Side-chain replacements in a minibinder against bovine retinol-binding protein 5

The binder covered a largely hydrophobic surface of retinol-binding protein 5 from Bos taurus, formed by one face of a helix and the loops beside it. The starting design was a 90-residue minibinder that laid its first helix against this surface.

Target sequence: PPNLTGYYRFVSQKNLEDYLQALNVNMALRKIALLLKPDKEIDQRGNHMTVKTLSTFRNYVLEFEVGVEFEEDLRTVDGRKCQTIVTWEEEQLVCVQKGEVPNRGWRLWLEEEMLYQEVTARDAVCQCVFRKVK

Starting binder: MSRRERRRRRRRIRAFLRLYVKALVEASADDDDSSSSGGGKLSRDEIREHARLARRFNFGPDADEDERESFNEDYEEILEEVVEEYLAAQ

Computed backbone of the complex, before any changes:
């Protein structure tokens, strides 16, 4: 599998508000989320991975073993918990977040110095782009 | 927690709450879905309640009970200060 280890600075997002609406996040919090422009920091040691989303007001740290299902606490996102599994599909790291919200998950992949993330919930698809700076 | 770390945390909480209250009031006043009472103007108690519920977006999943309680105390204190600051500016 590819090595995603690195620090990535936020470049852009598309449809983040739609994604947050699909998660029933209130309007005031959606406005704040659109201002955050979080960075990503990824540490990949074989199948053991830590993916950090770093912002002004909060950080979200996800630590997991590829292929091993775990309970993910998303209180700081939408107040929910999910049964989450992360796997490799070709060159993409693919996350399925099973729970109340259908079609919830994300994909991460690296093309040259750009890290792409696609985040989904219900019918919403959000696309984020980050640039590797280390 | 060191004194510097607590000051940074309190500064972050205050910055968040100032943005949240502003966004909440603006959304309430201008939304075509603003069917709440008061013609889009939120009462002190409504602002306080929404801001209190927003606390969960600032709290990590791994904190032990003492750290959660310490954070909640800072959050509640700053929440009251921010609400008063907002109302005084009206």
């Amino acid at each position: 599998p590819p090595n995603l280890t690195g620090y990535y600075r936020f470049v852009s997002q598309k449809n983040l508000e739609d994604y947050l609406q699909a998660l029933n996040v209130n309007m005031a919090l959606r406005k704040i989320a659109l201002l955050l422009k979080p960075d990503k920091e990824i540490d990949q040691r074989g199948n053991h991975m830590t993916v950090k989303t770093l912002s002004t007001f909060r950080n979200y740290v996800l630590e997991f073993e590829v292929g091993v299902e775990f309970e993910e606490d998303l209180r700081t996102v939408d107040g929910r918990k999910c049964q989450t599994i992360v796997t490799w599909e070709e060159e993409q790291l693919v996350c399925v977040q099973k729970g109340e919200v259908p079609n919830r998950g994300w994909r991460l992949w690296l093309e040259e110095e750009m890290l792409y993330q696609e985040v989904t919930a219900r019918d919403a698809v959000c696309q984020c782009v980050f640039r590797k700076v280390k | 927690m060191s004194r510097r770390e607590r000051r940074r945390r309190r500064r972050r909480i205050r910055a968040f709450l100032r943005l949240y209250v502003k966004a909440l009031v603006e959304a309430s006043a201008d939304d075509d879905d603003s069917s709440s009472s008061g013609g889009g103007k939120l009462s002190r108690d409504e602002i306080r309640e929404h801001a209190r519920l927003a606390r969960r977006f600032n709290f990590g999943p791994d904190a032990d009970e003492d750290e959660r309680e310490s954070f909640n105390e800072d959050y509640e204190e700053i929440l009251e200060e921010v609400v008063e600051e907002y109302l005084a500016a009206q």

All structures and outcomes described here were computed from models of the interface, and none was measured. Each variant was made from the running best and compared with it, and replacements were carried forward only where stated.

The first variant carried Gly60Tyr, at a binder loop residue that grazed target Thr76. It ranked better and became the running best. Tyr60 made no lasting target contact, but binder Phe59 now rested against target Phe57 and Arg58, and binder Arg56 lay near target Arg75. Replacing the flexible glycine may have helped indirectly by reshaping the loop.

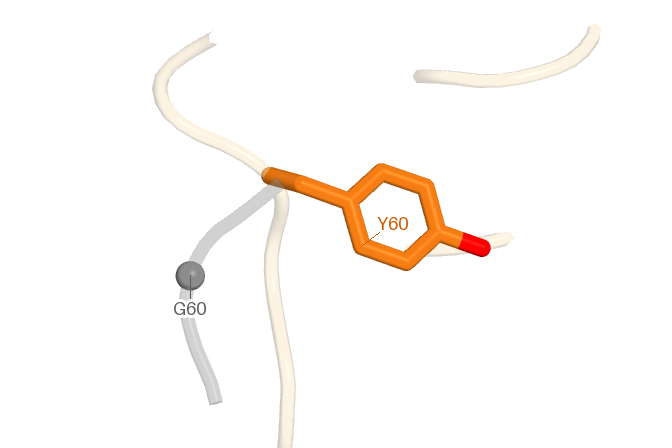
Gly60Tyr, with the old binder laid onto the new pose, the old residue gray and the new orange; target residues, blue in close-ups, are too distant to appear here. Only one of the repeated predictions is pictured each time, with dashes for its possible hydrogen bonds; only those that persist from model to model count as bonds in the text.

Arg56Met and Pro61Leu were next combined in that loop, where Arg56 sat near the like-charged target Arg75 and Pro61 had no stable contact. The pair scored far below the running best. Met56 packed against target Arg75 and Leu61 brushed it, so removing an apparent charge repulsion was not enough to improve the design.

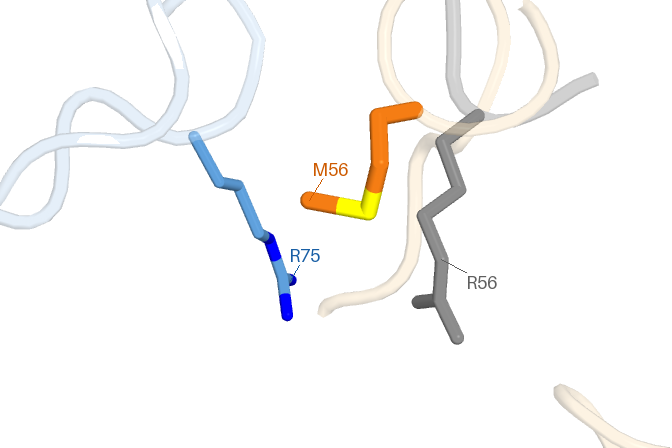
Arg56Met beside target Arg75.

In the first helix, Ala15Lys and Ala23Phe replaced one alanine touching target Phe57 and another touching target Ala28 and Lys31. This variant was predicted to bind better, and both replacements joined Gly60Tyr in the running best. Lys15 still met target Phe57, while Phe23 kept the alanine's partners and also reached Ile32 and Leu35. Binder Tyr20 gained a hydrogen bond to target Asn26, and binder Glu26 lost a salt bridge to target Lys31. Fuller coverage of the hydrophobic helix face plausibly helped, although the two replacements were not separated here.

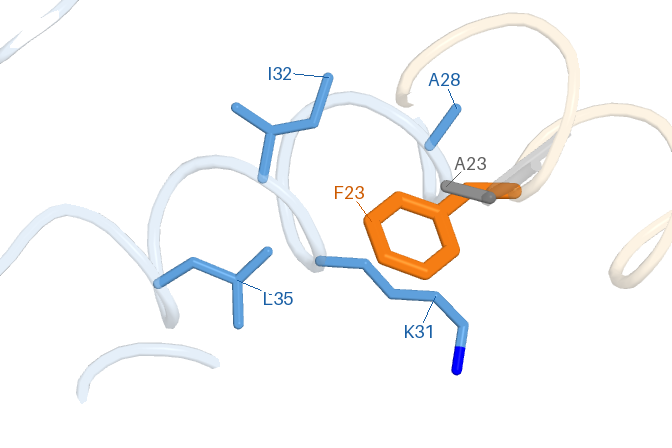
Ala23Phe with target Ala28, Lys31, Ile32 and Leu35.

Arg56Met and Pro61Leu were then tried on the new running best, in which Arg56 lay against target Arg75 and Pro61 still lacked a regular partner. The variant ranked far worse. Met56 only skimmed target Arg75 and Thr76, and Leu61 skimmed Thr76. Binder Phe59 lost its packing and backbone hydrogen bond with target Phe57, suggesting that the loop had shifted.

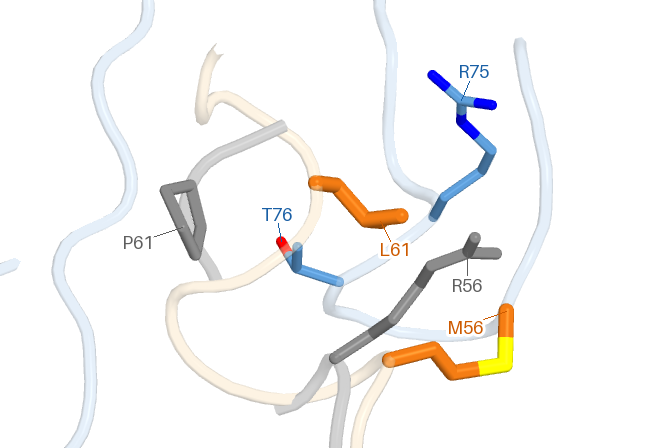
Arg56Met and Pro61Leu with target Arg75 and Thr76.

Asp30Glu and Pro61Leu changed two binder residues that had no persistent target contact. Predicted affinity was lower. Glu30 grazed target Met27 and Lys31, and Leu61 packed against target Arg75 and Thr76. Losses elsewhere may have outweighed these additions, as binder Arg12 left target Phe57 and binder Tyr20 lost its hydrogen bond.

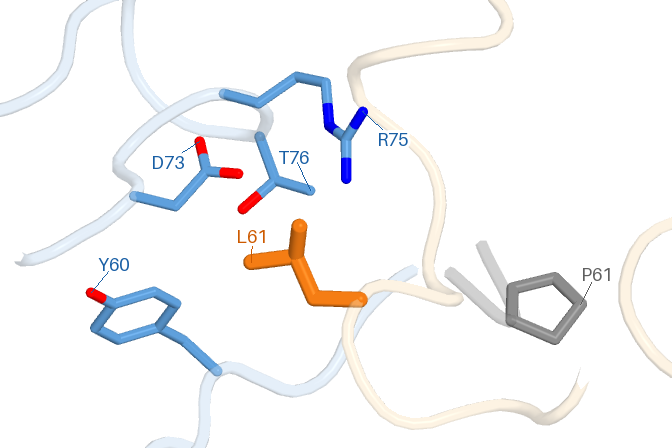
Pro61Leu near target Tyr60, Asp73, Arg75 and Thr76, with the old binder laid onto the new pose.

Pro61Leu alone replaced the same loop proline, which had no steady partner. It scored below the running best. Leu61 settled against target Thr76, while binder Arg56 lost its close charge approach to target Arg75. Because proline restricts the backbone, its value may have lain in shaping the loop.

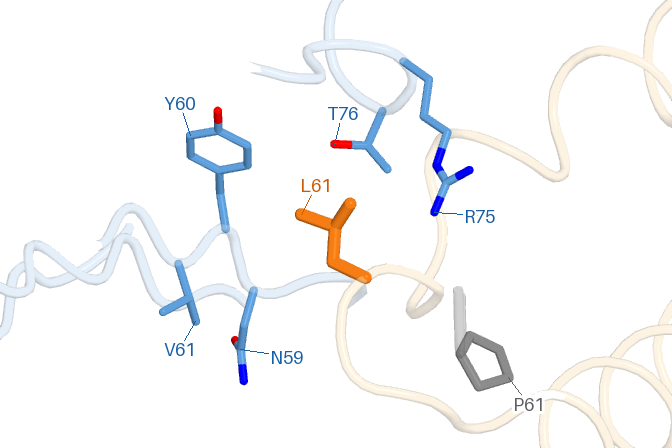
Pro61Leu near target Asn59, Tyr60, Val61, Arg75 and Thr76, with the old binder laid onto the new pose.

Arg56Met, next to target Arg75, was then paired with Phe59Tyr. Binder Phe59 lay against target Phe57, Arg58 and Asn59, and shared a backbone hydrogen bond with the first of these. The combination was computed to be unfavorable. Met56 stayed against target Arg75, but Tyr59 held no consistent contact, which probably cost the loop an anchor.

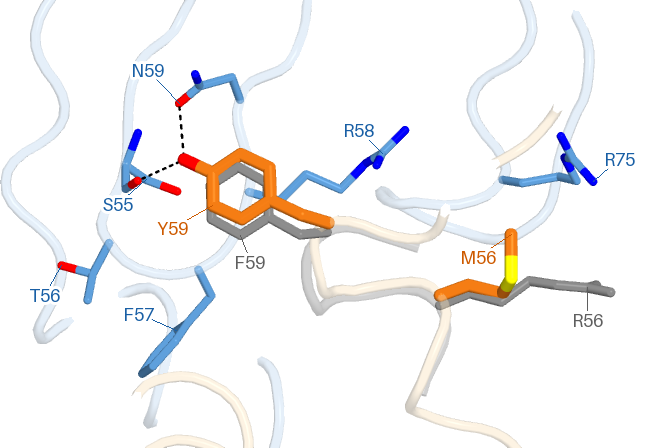
Phe59Tyr and Arg56Met with target Ser55 through Asn59 and Arg75.

Phe59Tyr by itself added only a hydroxyl to the ring that rested on target Phe57, Arg58 and Asn59. It ranked worse. Tyr59 instead packed against target Arg75 and hydrogen-bonded to it. The polar group may have suited the original site poorly, and the new bond apparently did not compensate.

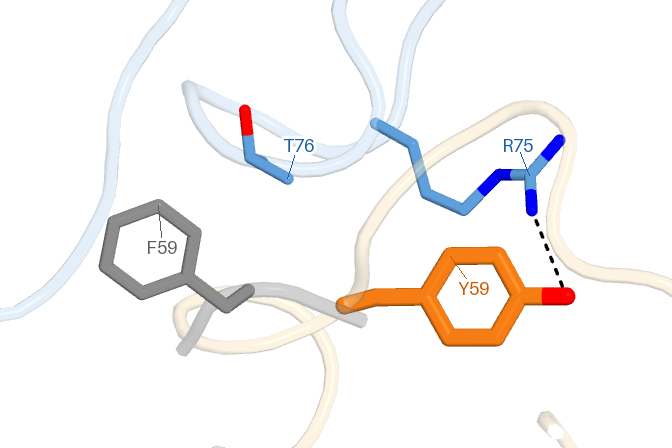
Phe59Tyr with target Arg75 and Thr76, the old binder laid onto the new pose.

Lys15Arg and Phe59Trp altered two binder residues that both touched target Phe57. The variant was predicted to bind worse. Arg15 preserved its contact, whereas Trp59 merely brushed target Thr76. The larger ring may not have fitted the phenylalanine's site, though a cost from Arg15 could not be excluded.

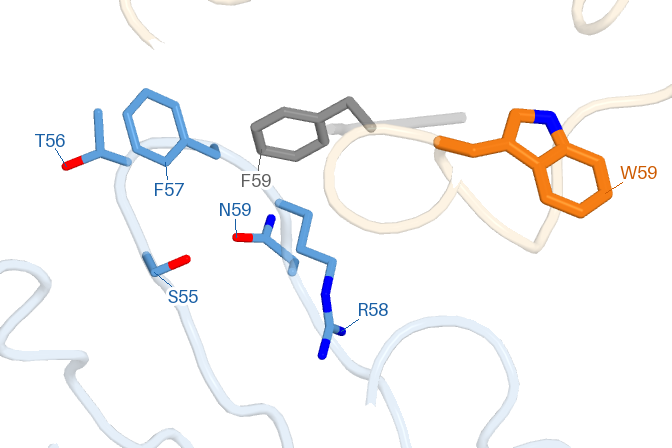
Phe59Trp with target Ser55 through Asn59.

Ser28Ala removed a hydroxyl from a first-helix residue with no sustained target contact. It scored below the running best. The alanine made no steady contact either, yet binder Arg12 and Phe59 both stopped packing against target Phe57. The local contacts did not explain this distant effect.

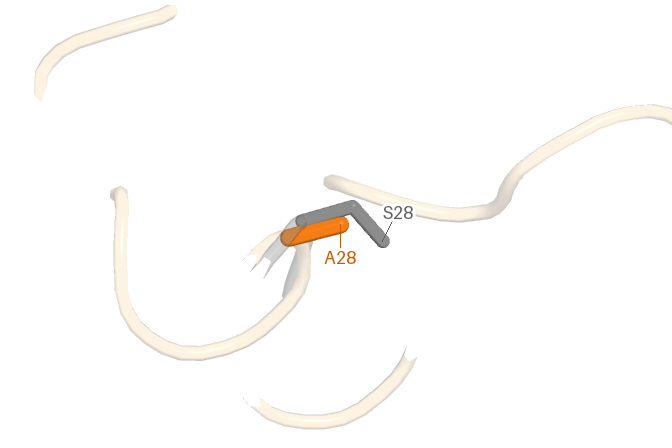
Ser28Ala, with no target residue close enough to be drawn.

Leu19Val shortened a binder side chain that nestled against target Ile32, Leu35 and Phe57. Predicted affinity was far lower, and the binder could not be placed reliably. The shorter, beta-branched valine probably could not bridge the target's helix and loop, and it is also less suited to a helix.

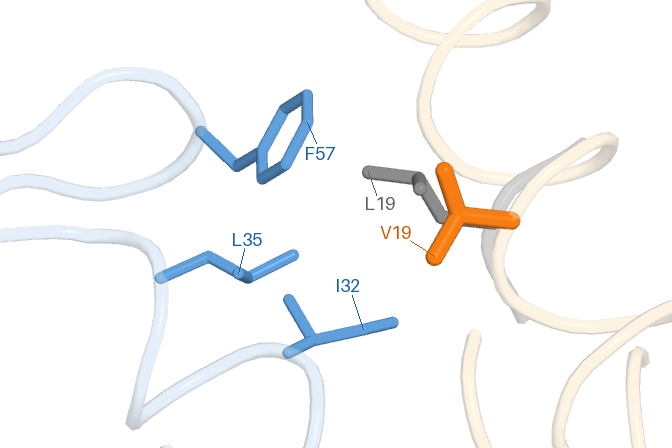
Leu19Val laid onto the earlier design's pose, with target Ile32, Leu35 and Phe57.

Asn58Ile and Tyr60Pro changed the binder loop, where Asn58 lightly touched target Phe57 and Tyr60 had no fixed partner. The variant ranked about the same and was not kept. Ile58 packed against target Phe57, Pro60 remained unengaged, and binder Arg12 and Arg56 hydrogen-bonded to the backbones of target Phe57 and Arg75, respectively. Binder Tyr20 and Phe59 lost their hydrogen bonds, so gains and losses may have cancelled.

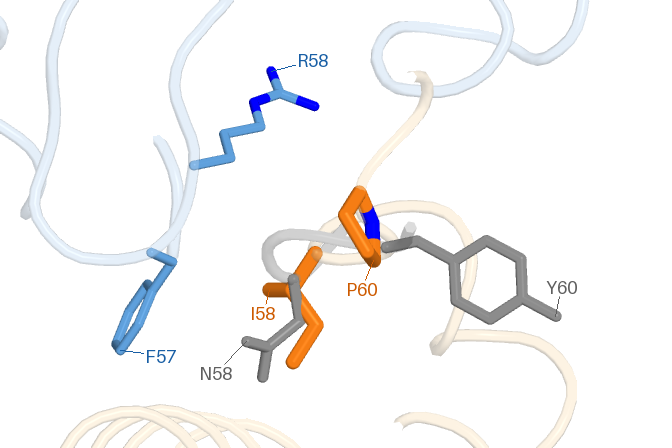
Asn58Ile and Tyr60Pro with target Phe57 and Arg58.

Arg12Lys and Asp62Glu conserved charge at two binder positions, the first resting on target Phe57 and the second grazing target Arg75. Together they were computed to be unfavorable. Glu62 formed a salt bridge with target Arg75, but Lys12 only skimmed target Thr56 and Phe57. Arginine's flat guanidinium group may suit an aromatic neighbor better than lysine's amine does, although neither replacement was tried alone.

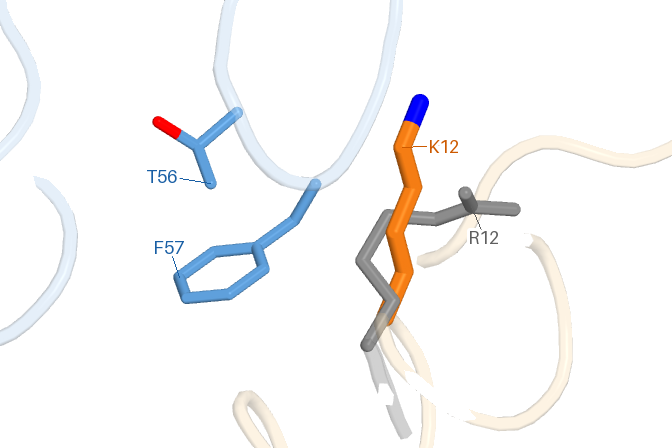
Arg12Lys with target Thr56 and Phe57.

Phe23Leu replaced the binder ring that covered target Ala28, Lys31, Ile32 and Leu35. It ranked far worse. Leu23 retained the other partners but fell short of Leu35, suggesting that the ring's reach and broad face mattered beyond simple hydrophobicity.

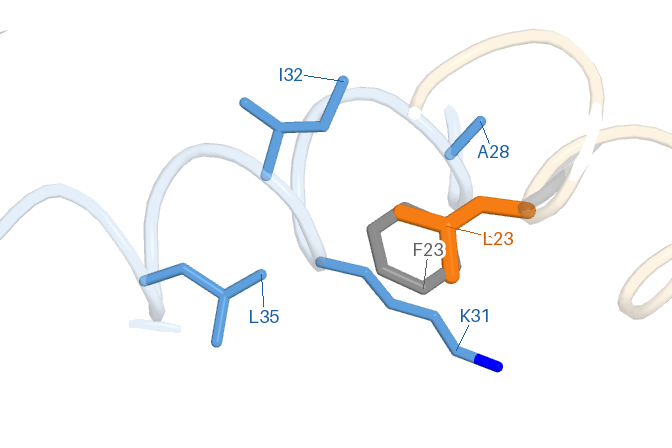
Phe23Leu with target Ala28, Lys31, Ile32 and Leu35.

Tyr20Leu changed the binder residue that hydrogen-bonded to target Asn26 and lay across target Ala28, Leu29 and Ile32. The variant scored far below the running best and gave no dependable binding arrangement. Leucine offers neither a ring nor a hydroxyl, and either absence could have contributed.

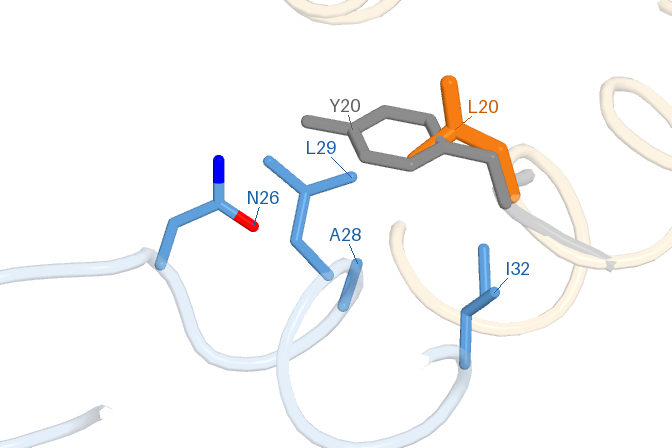
Tyr20Leu laid onto the earlier design's pose, with target Asn26, Ala28, Leu29 and Ile32.

Phe23Ala, facing the target helix from Ala28 to Leu35, was combined with Ala54Lys, at a second-helix binder residue that brushed target Leu29. The result was predicted to bind far worse, and its placement was uncertain. Lost hydrophobic coverage was a likely cause, but the starting design had docked with Ala23, so a lysine near target Leu29 may have added to the cost.

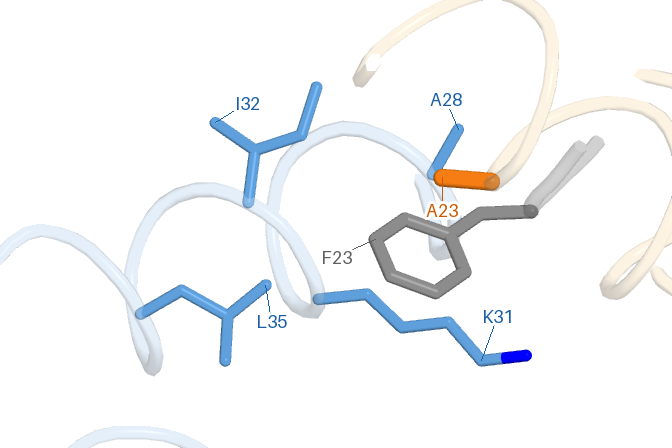
Phe23Ala with target Ala28, Lys31, Ile32 and Leu35.

Phe23Val and Phe59Leu exchanged two binder rings, one on the target helix and one on target Phe57 through Asn59, for aliphatic side chains. This was computed to be strongly unfavorable. Val23 reached only target Ala28 and Lys31, Leu59 moved to target Arg75, and binder Tyr20 lost its hydrogen bond. Both patches appeared to suffer, so the decline could not be assigned to either replacement.

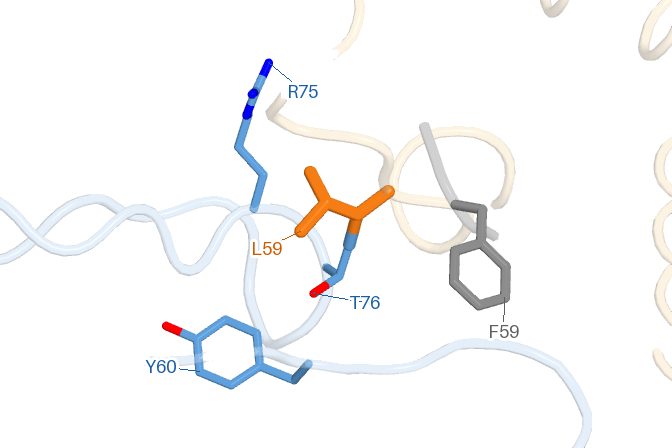
Phe59Leu near target Tyr60, Arg75 and Thr76, with the old binder laid onto the new pose.

Phe23Trp enlarged the binder ring lying on target Ala28, Lys31, Ile32 and Leu35. It ranked far worse, and no trustworthy complex emerged. The indole may have been too bulky, which together with the smaller replacements suggested a site closely matched to phenylalanine.

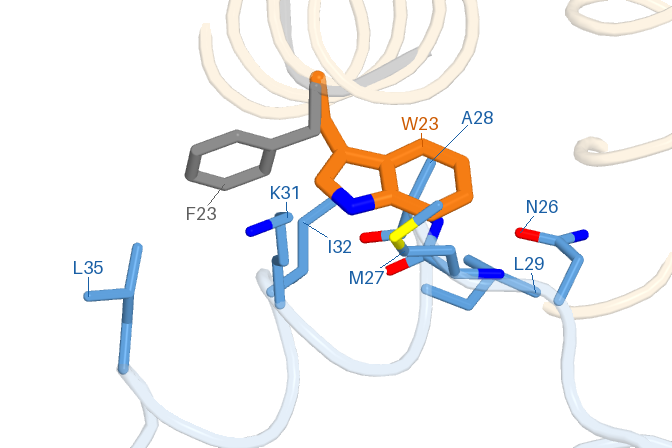
Phe23Trp laid onto the earlier design's pose, with target Asn26 through Leu29, Lys31, Ile32 and Leu35.

The best design overall was the third variant, carrying Ala15Lys, Ala23Phe and Gly60Tyr. It ranked far better than the start, and its interface was predicted with confidence.

Final binder: MSRRERRRRRRRIRKFLRLYVKFLVEASADDDDSSSSGGGKLSRDEIREHARLARRFNFYPDADEDERESFNEDYEEILEEVVEEYLAAQ

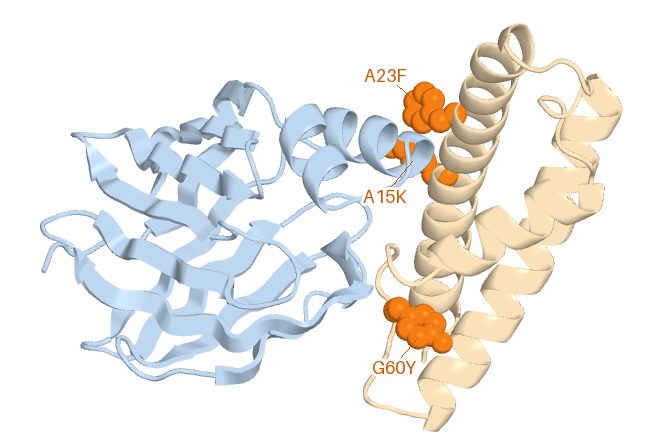
The final complex, with the target pale blue, the binder pale orange and the side chains that differ from the start as orange spheres.

The predictions favored a binder helix presenting well-fitted hydrophobic side chains to target Ala28, Leu29, Ile32, Leu35 and Phe57. On the binder, this meant leucine at position 19, tyrosine at 20 with its hydrogen bond to target Asn26, and phenylalanine at 23, while Arg12 and Lys15 also rested on target Phe57. Binder Phe16, Ala27 and Phe57 added packing but were never varied. In the binder loop, the predictions favored phenylalanine at 59, proline at 61 and, less certainly, arginine at 56 despite the nearby target Arg75. Tyrosine was preferred to glycine at 60, where proline was tolerated alongside Asn58Ile. The models argued against shrinking binder residues 19, 20 or 23, enlarging the rings at 23 or 59, and adding peripheral contacts at the expense of established packing.